# Fitting a helical minibinder to YceD

Burying a greasy side chain is usually favorable, but burying a charge without a partner is costly. This site on YceD, a bacterial large ribosomal RNA subunit accumulation protein, poses both problems, with leucines lying among acidic, basic and polar residues.

Target sequence: MQAPPFSNKINLWQLAEKRGRLDGELALAALPRLGALNRAEGAVEIALATGVDERGVRFIRGQLKAQVELVCQRCLGPLPLRLAVPVSLGLIRAEAEAAGLPEAYDPLLVADEGARVADWVEDELLLALPQIPRHEDRRDCEANGYRAPGDEASRAERRRPFAGLASLLSDSKRSA

Starting 74-residue binder: SSLLFERFEKRYGNRYPERPPESEDEAEFAAATRAVYEAGYPDAREALEEAIAFWEERGKPSIVRNYRRMLALL

Co-folded model of the target and the binder:
């Protein structure tokens, strides 16, 4: 018996009441928002339990595991990364309910008709990625041909391109 | 969604790197992360879409990839 397909909507409220599990694999190639991945091969291992806690919160808890390859922001070379993502989600029906969740849970908004497991699993993976992916050891960058900037003037010139986004965001704020 | 953006802000909003950037792409990504955090939802989404088009035209695929990852959180 295979686990239910992760691409279809499932009733997470009902699953939590039955204390069901979500176990299986989800192909990384099926997760379109993970465009930061250098390669989209492999799968996310899903090992999640659902239930209702002593306060009546319907929850999803467990772990997601994946090996991904990002692009190092220092050297632009391949950056292998092993993810082991803890999941602790509390189900809510409206955004206002998020304030009422115990701190142990992050909110997951689930409509009455259900939710696609792939959608919120992708959310959890996106949030787990490092903000600035780069090799921990600079020598791994140097093996990819990275050379440190030589002086402050060179760094000052490089910083000029980032002004484009800041300018666009400032214009957007003013028009609002 | 606004909930996902709030989790993004909680995770990253006060963990902005303090060290100087070591490449053009790192410098742009660090500045963009700060700008997204300061702009807030939903203004950041529209600006990121415009910035993606800007950098796609200039052939900067690594910057575009990182912007798309930030956009996916909004």
């Amino acid at each position: 018996m295979q686990a239910p397909p992760f691409s279809n909507k499932i009733n997470l409220w009902q699953l939590a009441e039955k204390r069901g599990r979500l176990d299986g694999e989800l192909a990384l190639a099926a997760l379109p928002r993970l465009g930061a991945l250098n390669r989209a091969e492999g799968a996310v291992e899903i090992a999640l339990a659902t239930g209702v806690d002593e306060r009546g919160v319907r929850f999803i808890r467990g772990q997601l595991k994946a090996q991904v390859e990002l692009v190092c922001q220092r050297c632009l070379g391949p950056l292998p990364l092993r993810l082991a993502v803890p999941v602790s989600l509390g189900l809510i029906r409206a955004e206002a309910e998020a304030a009422g969740l115990p701190e142990a849970y992050d909110p997951l908004l689930v409509a009455d008709e259900g939710a696609r497991v792939a959608d919120w699993v992708e959310d959890e993976l996106l949030l787990a990625l490092p903000q600035i992916p780069r090799h921990e050891d600079r020598r791994d960058c140097e093996a990819n041909g990275y050379r440190a900037p030589g002086d402050e003037a060179s760094r000052a010139e490089r910083r000029r391109p980032f002004a484009g986004l800041a300018s666009l965001l400032s214009d957007s704020k003013r028009s609002a | 969604s606004s909930l996902l953006f709030e989790r993004f802000e909680k995770r990253y909003g006060n963990r902005y790197p303090e060290r100087p950037p070591e490449s053009e792409d790192e410098a742009e990504f660090a500045a963009a992360t700060r700008a997204v955090y300061e702009a807030g939802y939903p203004d950041a989404r529209e600006a990121l879409e415009e910035a993606i088009a800007f950098w796609e035209e200039r052939g900067k695929p690594s910057i575009v990839r990182n912007y798309r990852r930030m956009l996916a959180l909004l």

All structures and outcomes here came from computation, not experiment. Mutations always refer to the binder, and each trial was compared with the baseline, the best design up to then. The starting binder could not be placed reliably on the target.

## The binder's loop and helices

In trial 1, P21D+A35I, the predicted bond with the target was weaker than in the baseline. A loop proline became acidic and a helix 2 alanine grew bulkier, but neither design had a trustworthy pose to explain the result.

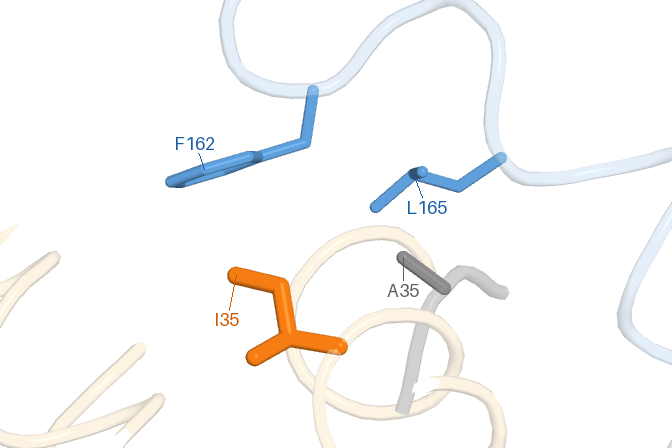
A35I near the target's Phe162 and Leu165, with the old side chain gray, the new one orange and target residues blue. Dashes in these pictures mark polar contacts in a single prediction; the text follows the consensus of the predictions, so the two can differ.

Trial 2 brought E22D+D25Y, which was predicted to bind worse. It shortened a loop acid and made a helix 2 acid aromatic, and the placement remained uncertain.

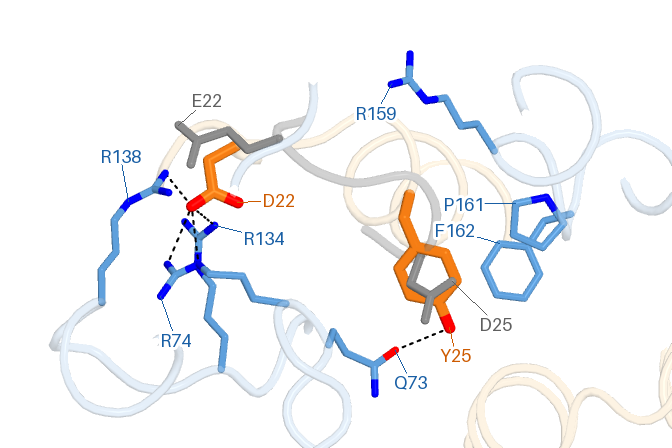
E22D+D25Y near the target's Arg74, Arg134 and Phe162.

For L4F+Y67R, trial 3, computed affinity diminished. Helix 1 gained a ring and helix 4 traded one for a charge, with no dependable contacts to interpret.

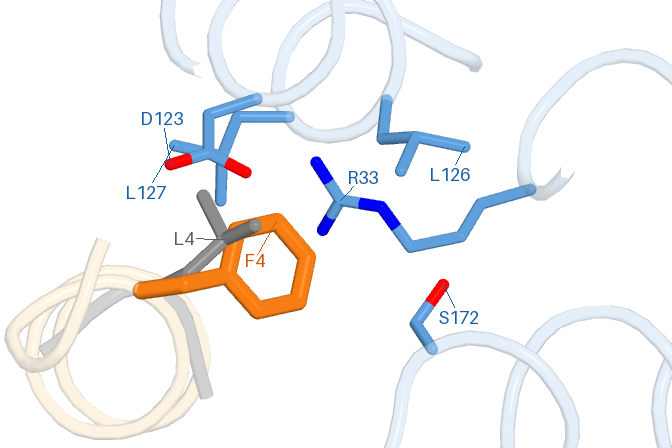
L4F near the target's Asp123, Leu126 and Leu127.

The E22S+A47G change in trial 4 hurt modelled binding. It removed the loop acid and put glycine, a poor helix former, into helix 3. Again no pose emerged.

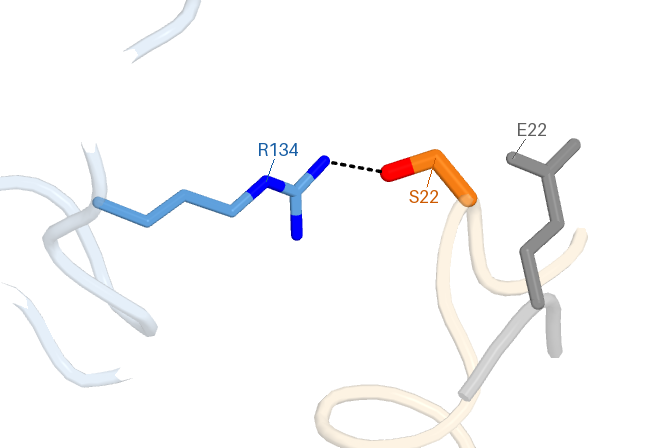
E22S near the target's Arg134.

According to the prediction, trial 5's R11M+V36L+A47L+R69N bound worse than the baseline. It removed arginines from helices 1 and 4 and enlarged nonpolar residues in helices 2 and 3. Without a credible pose the cause was unclear, and the starting design remained the baseline.

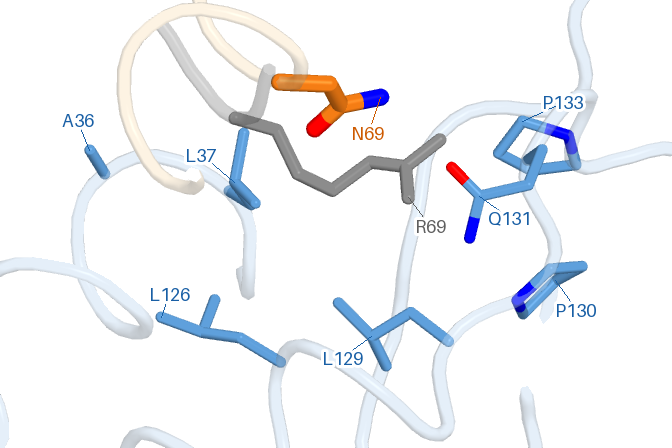
R69N near the target's Leu37, Leu126 and Pro130.

## Around the target's Gln131, Arg134 and Arg33

In trial 6, Y12F+R15D+E26Q+R65L, the modelled bond was stronger, and this became the baseline. A defined pose appeared. In helix 1, Phe12 packed against the target's Gln131, while Asp15 found no consistent partner. Gln26 in helix 2 touched and hydrogen-bonded to the same glutamine, and Leu65 in helix 4 rested on the target's Leu37 and Val71. Leucine plausibly suited that nonpolar patch better than arginine, although no mutation was tested alone.

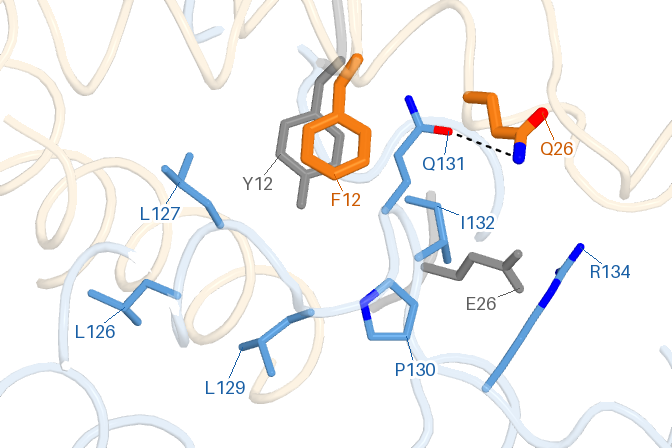
Y12F+E26Q around the target's Gln131 and Ile132.

Trial 7's E22Y+A44I was expected to bind far worse. The loop's Glu22 had only grazed the target's Arg134, and Ala44 in helix 3 had brushed its Leu169, yet the pose was lost. Losing an acid beside an arginine, or adding bulk, may have mattered, but such faint contacts explained little.

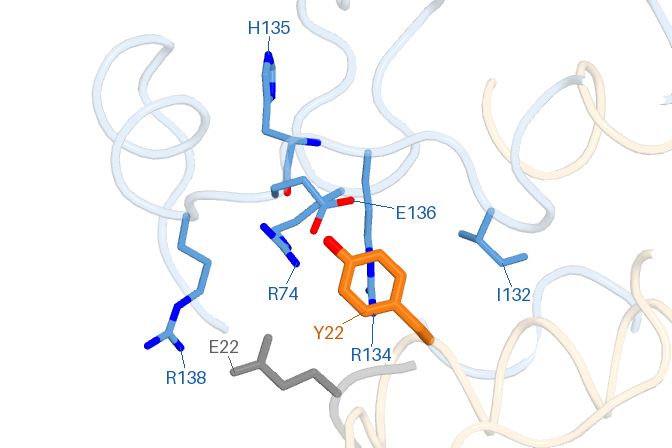
E22Y near the target's Arg74, Arg134 and Arg138.

With R19N+A72S, trial 8, predicted affinity improved, and both were kept. Loop position 19 had no lasting contact before or after. Ser72 in helix 4, like alanine, lay against the target's Arg33 and hydrogen-bonded to it through the backbone. The binder's Ala32 moved from the target's Phe162 to Leu165, but the contacts offered no clear reason for the gain.

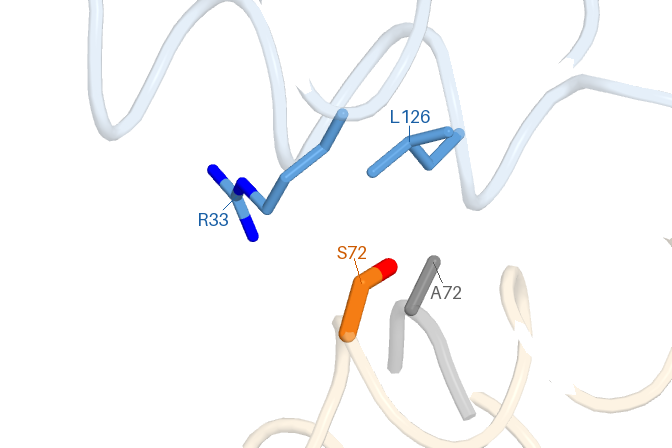
A72S beside the target's Arg33 and Leu126.

## The target's acids and neighboring nonpolar patches

The R7N+R11L+S62T+R69I change in trial 9 greatly hurt computed binding, leaving no reliable pose. In helix 1, Arg7 had formed salt bridges with the target's Asp106 and Glu124 while lying on Leu127, and Arg11 had hydrogen-bonded to Leu127's backbone. In helix 4, Ser62 had hydrogen-bonded to the target's Gln73, and Arg69 had packed on its Leu37 and Leu129 while bonding to Pro130's backbone. Arginine combines a greasy stem with a charged, hydrogen-donating tip, and none of its replacements offered that reach and charge.

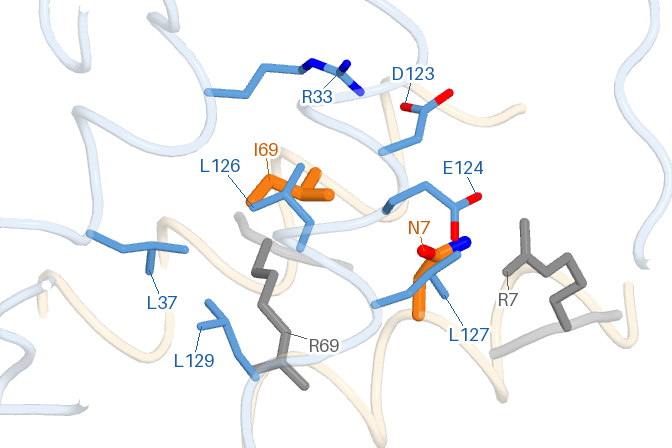
R69I+R7N near the target's Leu37, Glu124 and Leu127.

According to the model, D25S+E28R in trial 10 bound worse. In helix 2, Glu28 had packed on the target's Phe162 and hydrogen-bonded to its backbone, whereas Arg28 merely grazed Glu157. Position 25 stayed marginal. The pose shifted, and although the binder's Ala32 reached Phe162, contacts with the target's Leu165 and Leu169 disappeared. Arginine probably could not replace glutamate as a hydrogen-bond acceptor.

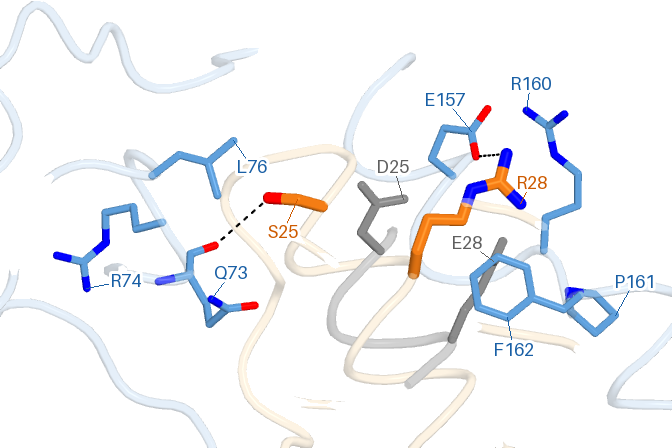
E28R+D25S near the target's Gln73, Glu157 and Phe162.

In trial 11, R7Y+D25F, the predicted bond was far weaker and the placement became uncertain. Asp25 had scarcely touched the target's Arg159 and Phe162, so suspicion fell mainly on position 7. Tyrosine could offer packing there but no salt bridges.

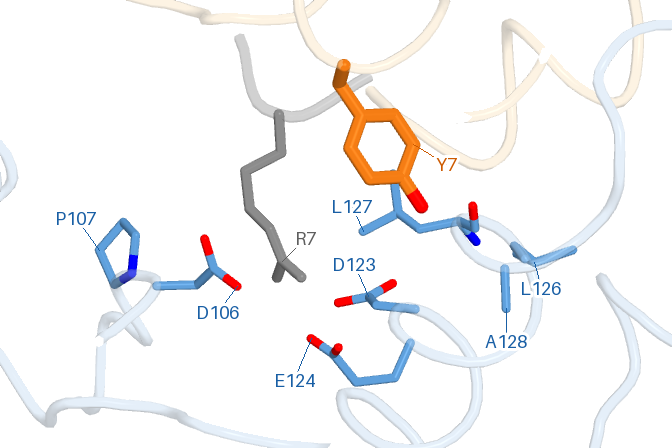
R7Y near the target's Asp106, Glu124 and Leu127.

Trial 12's S62L+N66Q was predicted to bind better and became the baseline. Both helix 4 positions gave up hydrogen bonds to the target's Gln73. Leu62 instead packed against its Val71, Gln73 and Leu76, while the longer Gln66 reached the backbone of its Gln131 and touched Phe162. Added nonpolar contact may have outweighed the lost bonds.

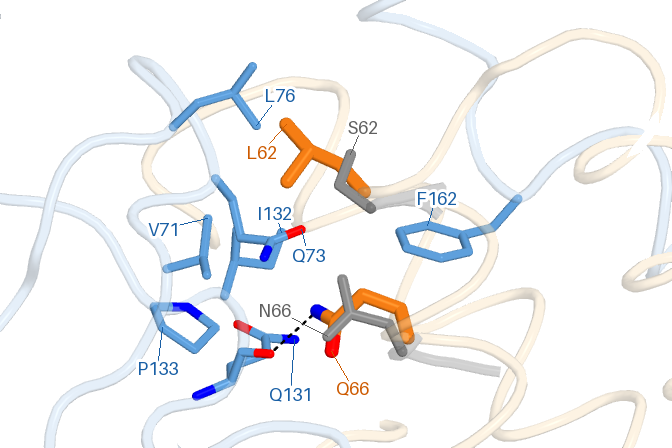
N66Q+S62L among the target's Val71, Gln73, Gln131 and Phe162.

For R7S+Y67E, trial 13, modelled affinity fell sharply and the pose was lost. Serine could not reproduce Arg7's salt bridges, and glutamate put a charge in helix 4 where Tyr67 had covered the target's Phe162 and Leu165. Either could have been responsible.

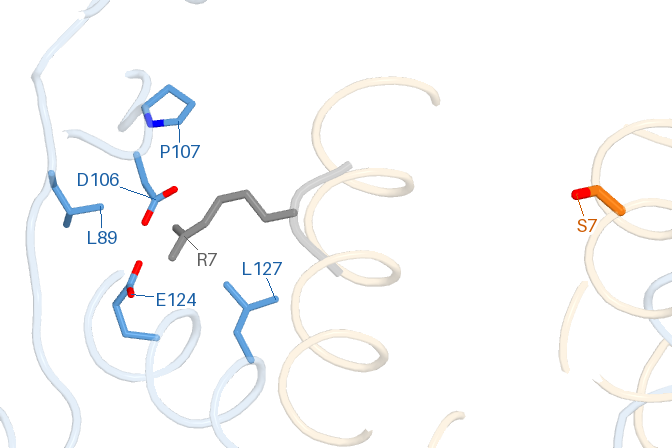
R7S near the target's Asp106, Glu124 and Leu127.

The S2R+F8Y change in trial 14 helped predicted binding and was carried forward. In helix 1, Ser2's hydrogen bond to the target's Glu95 became an Arg2 salt bridge. Tyr8 kept phenylalanine's contact with the target's Leu127 and added Gln131, plausibly suiting a boundary between greasy and polar surface. The pose also shifted, gaining contacts such as the binder's Gln66 on the target's Pro133 and losing others, so the cause was not isolated.

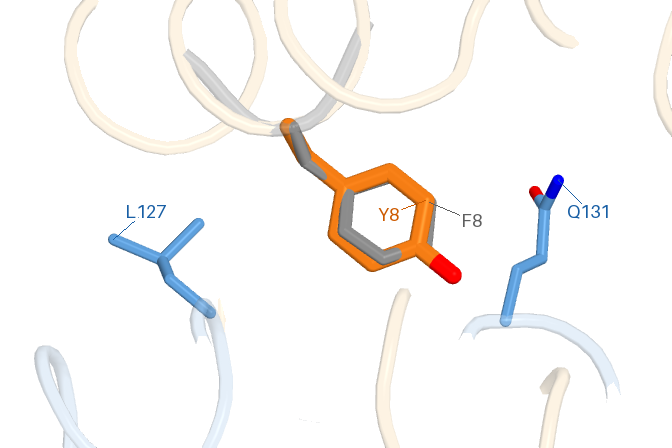
F8Y beside the target's Leu127 and Gln131.

## Around the target's Asp106 and Leu165

According to the prediction, K10R+A32Q+K60N in trial 15 bound better, and it became the baseline. Lys10 in helix 1 had lacked a steady partner, but Arg10 formed a salt bridge with the target's Asp106. Gln32 in helix 2 lost alanine's contact with the target's Leu165, and loop position 60 stayed unengaged. The binder's Pro20, Glu22 and Gln26 also gained contacts with the target's Arg134. These and the new bridge may have supplied the gain.

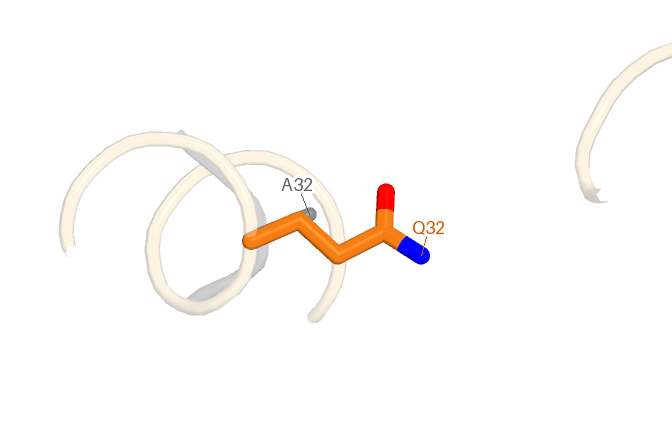
A32Q, with no target residue close enough to draw.

In trial 16, E18K+A51L, the computed bond was stronger, and both were retained. Position 18 in helix 1 had no regular partner either way. In helix 3, Leu51 reached the target's Leu165 where alanine had made no steady contact, a plausible hydrophobic gain. Around the target's Gln131, the binder's Tyr8 and Asp15 gained contacts while Phe29 and Tyr37 lost theirs.

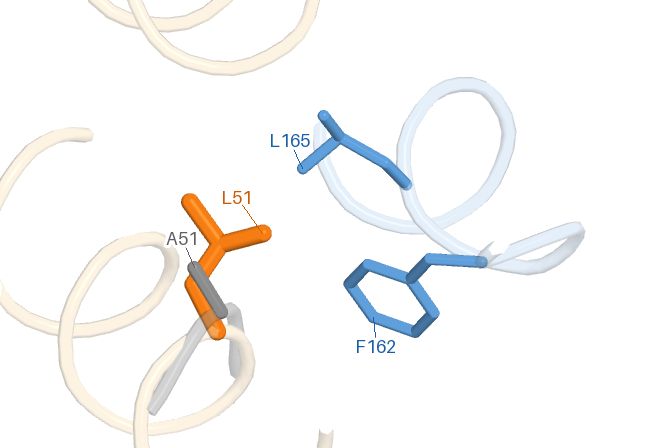
A51L near the target's Phe162 and Leu165.

## The whole interface

The trial 16 design was the best overall, with a confidently modelled interface and far better predicted binding than the start.

Final binder: SRLLFERYERRFGNDYPKNPPESEDQAEFAAQTRAVYEAGYPDAREALEELIAFWEERGNPLIVLQYRRMLSLL

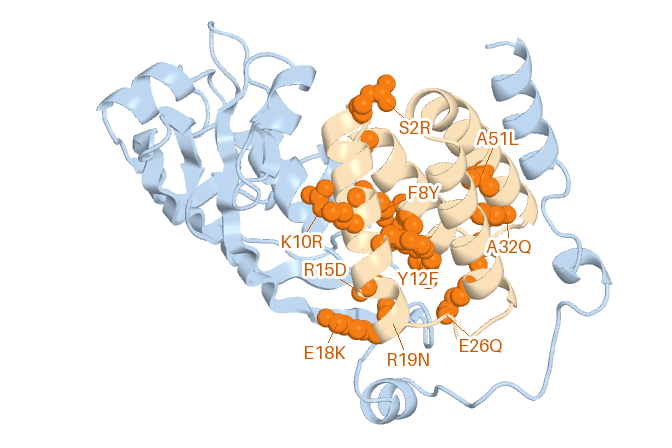
The final complex, target pale blue and binder pale orange, with side chains that differ from the start as orange spheres.

The predictions favor arginines at binder positions 2, 7 and 10, facing the target's Glu95, Asp106 and Glu124. They favor leucines at 62 and 65 against its Val71 and Leu37, and at 51 against Leu165. The binder's Arg69 linked the target's leucines with nearby backbone, and Leu73 covered Leu126 and Leu127.

Along the target's Gln131 to Arg134 stretch, the models favor aromatic rings at binder positions 8 and 12, with hydrogen-bonding groups at 15, 19 and 26. The binder's Glu22 ended up in salt bridges with the target's Arg74, Arg134 and Arg138, making an acid a natural fit.

The predictions argue against replacing the binder's Arg7, Glu22 or Arg69, making position 28 basic, or charging position 67. Every such change came with other mutations, and some were judged without a reliable pose, so these cautions remain inferences.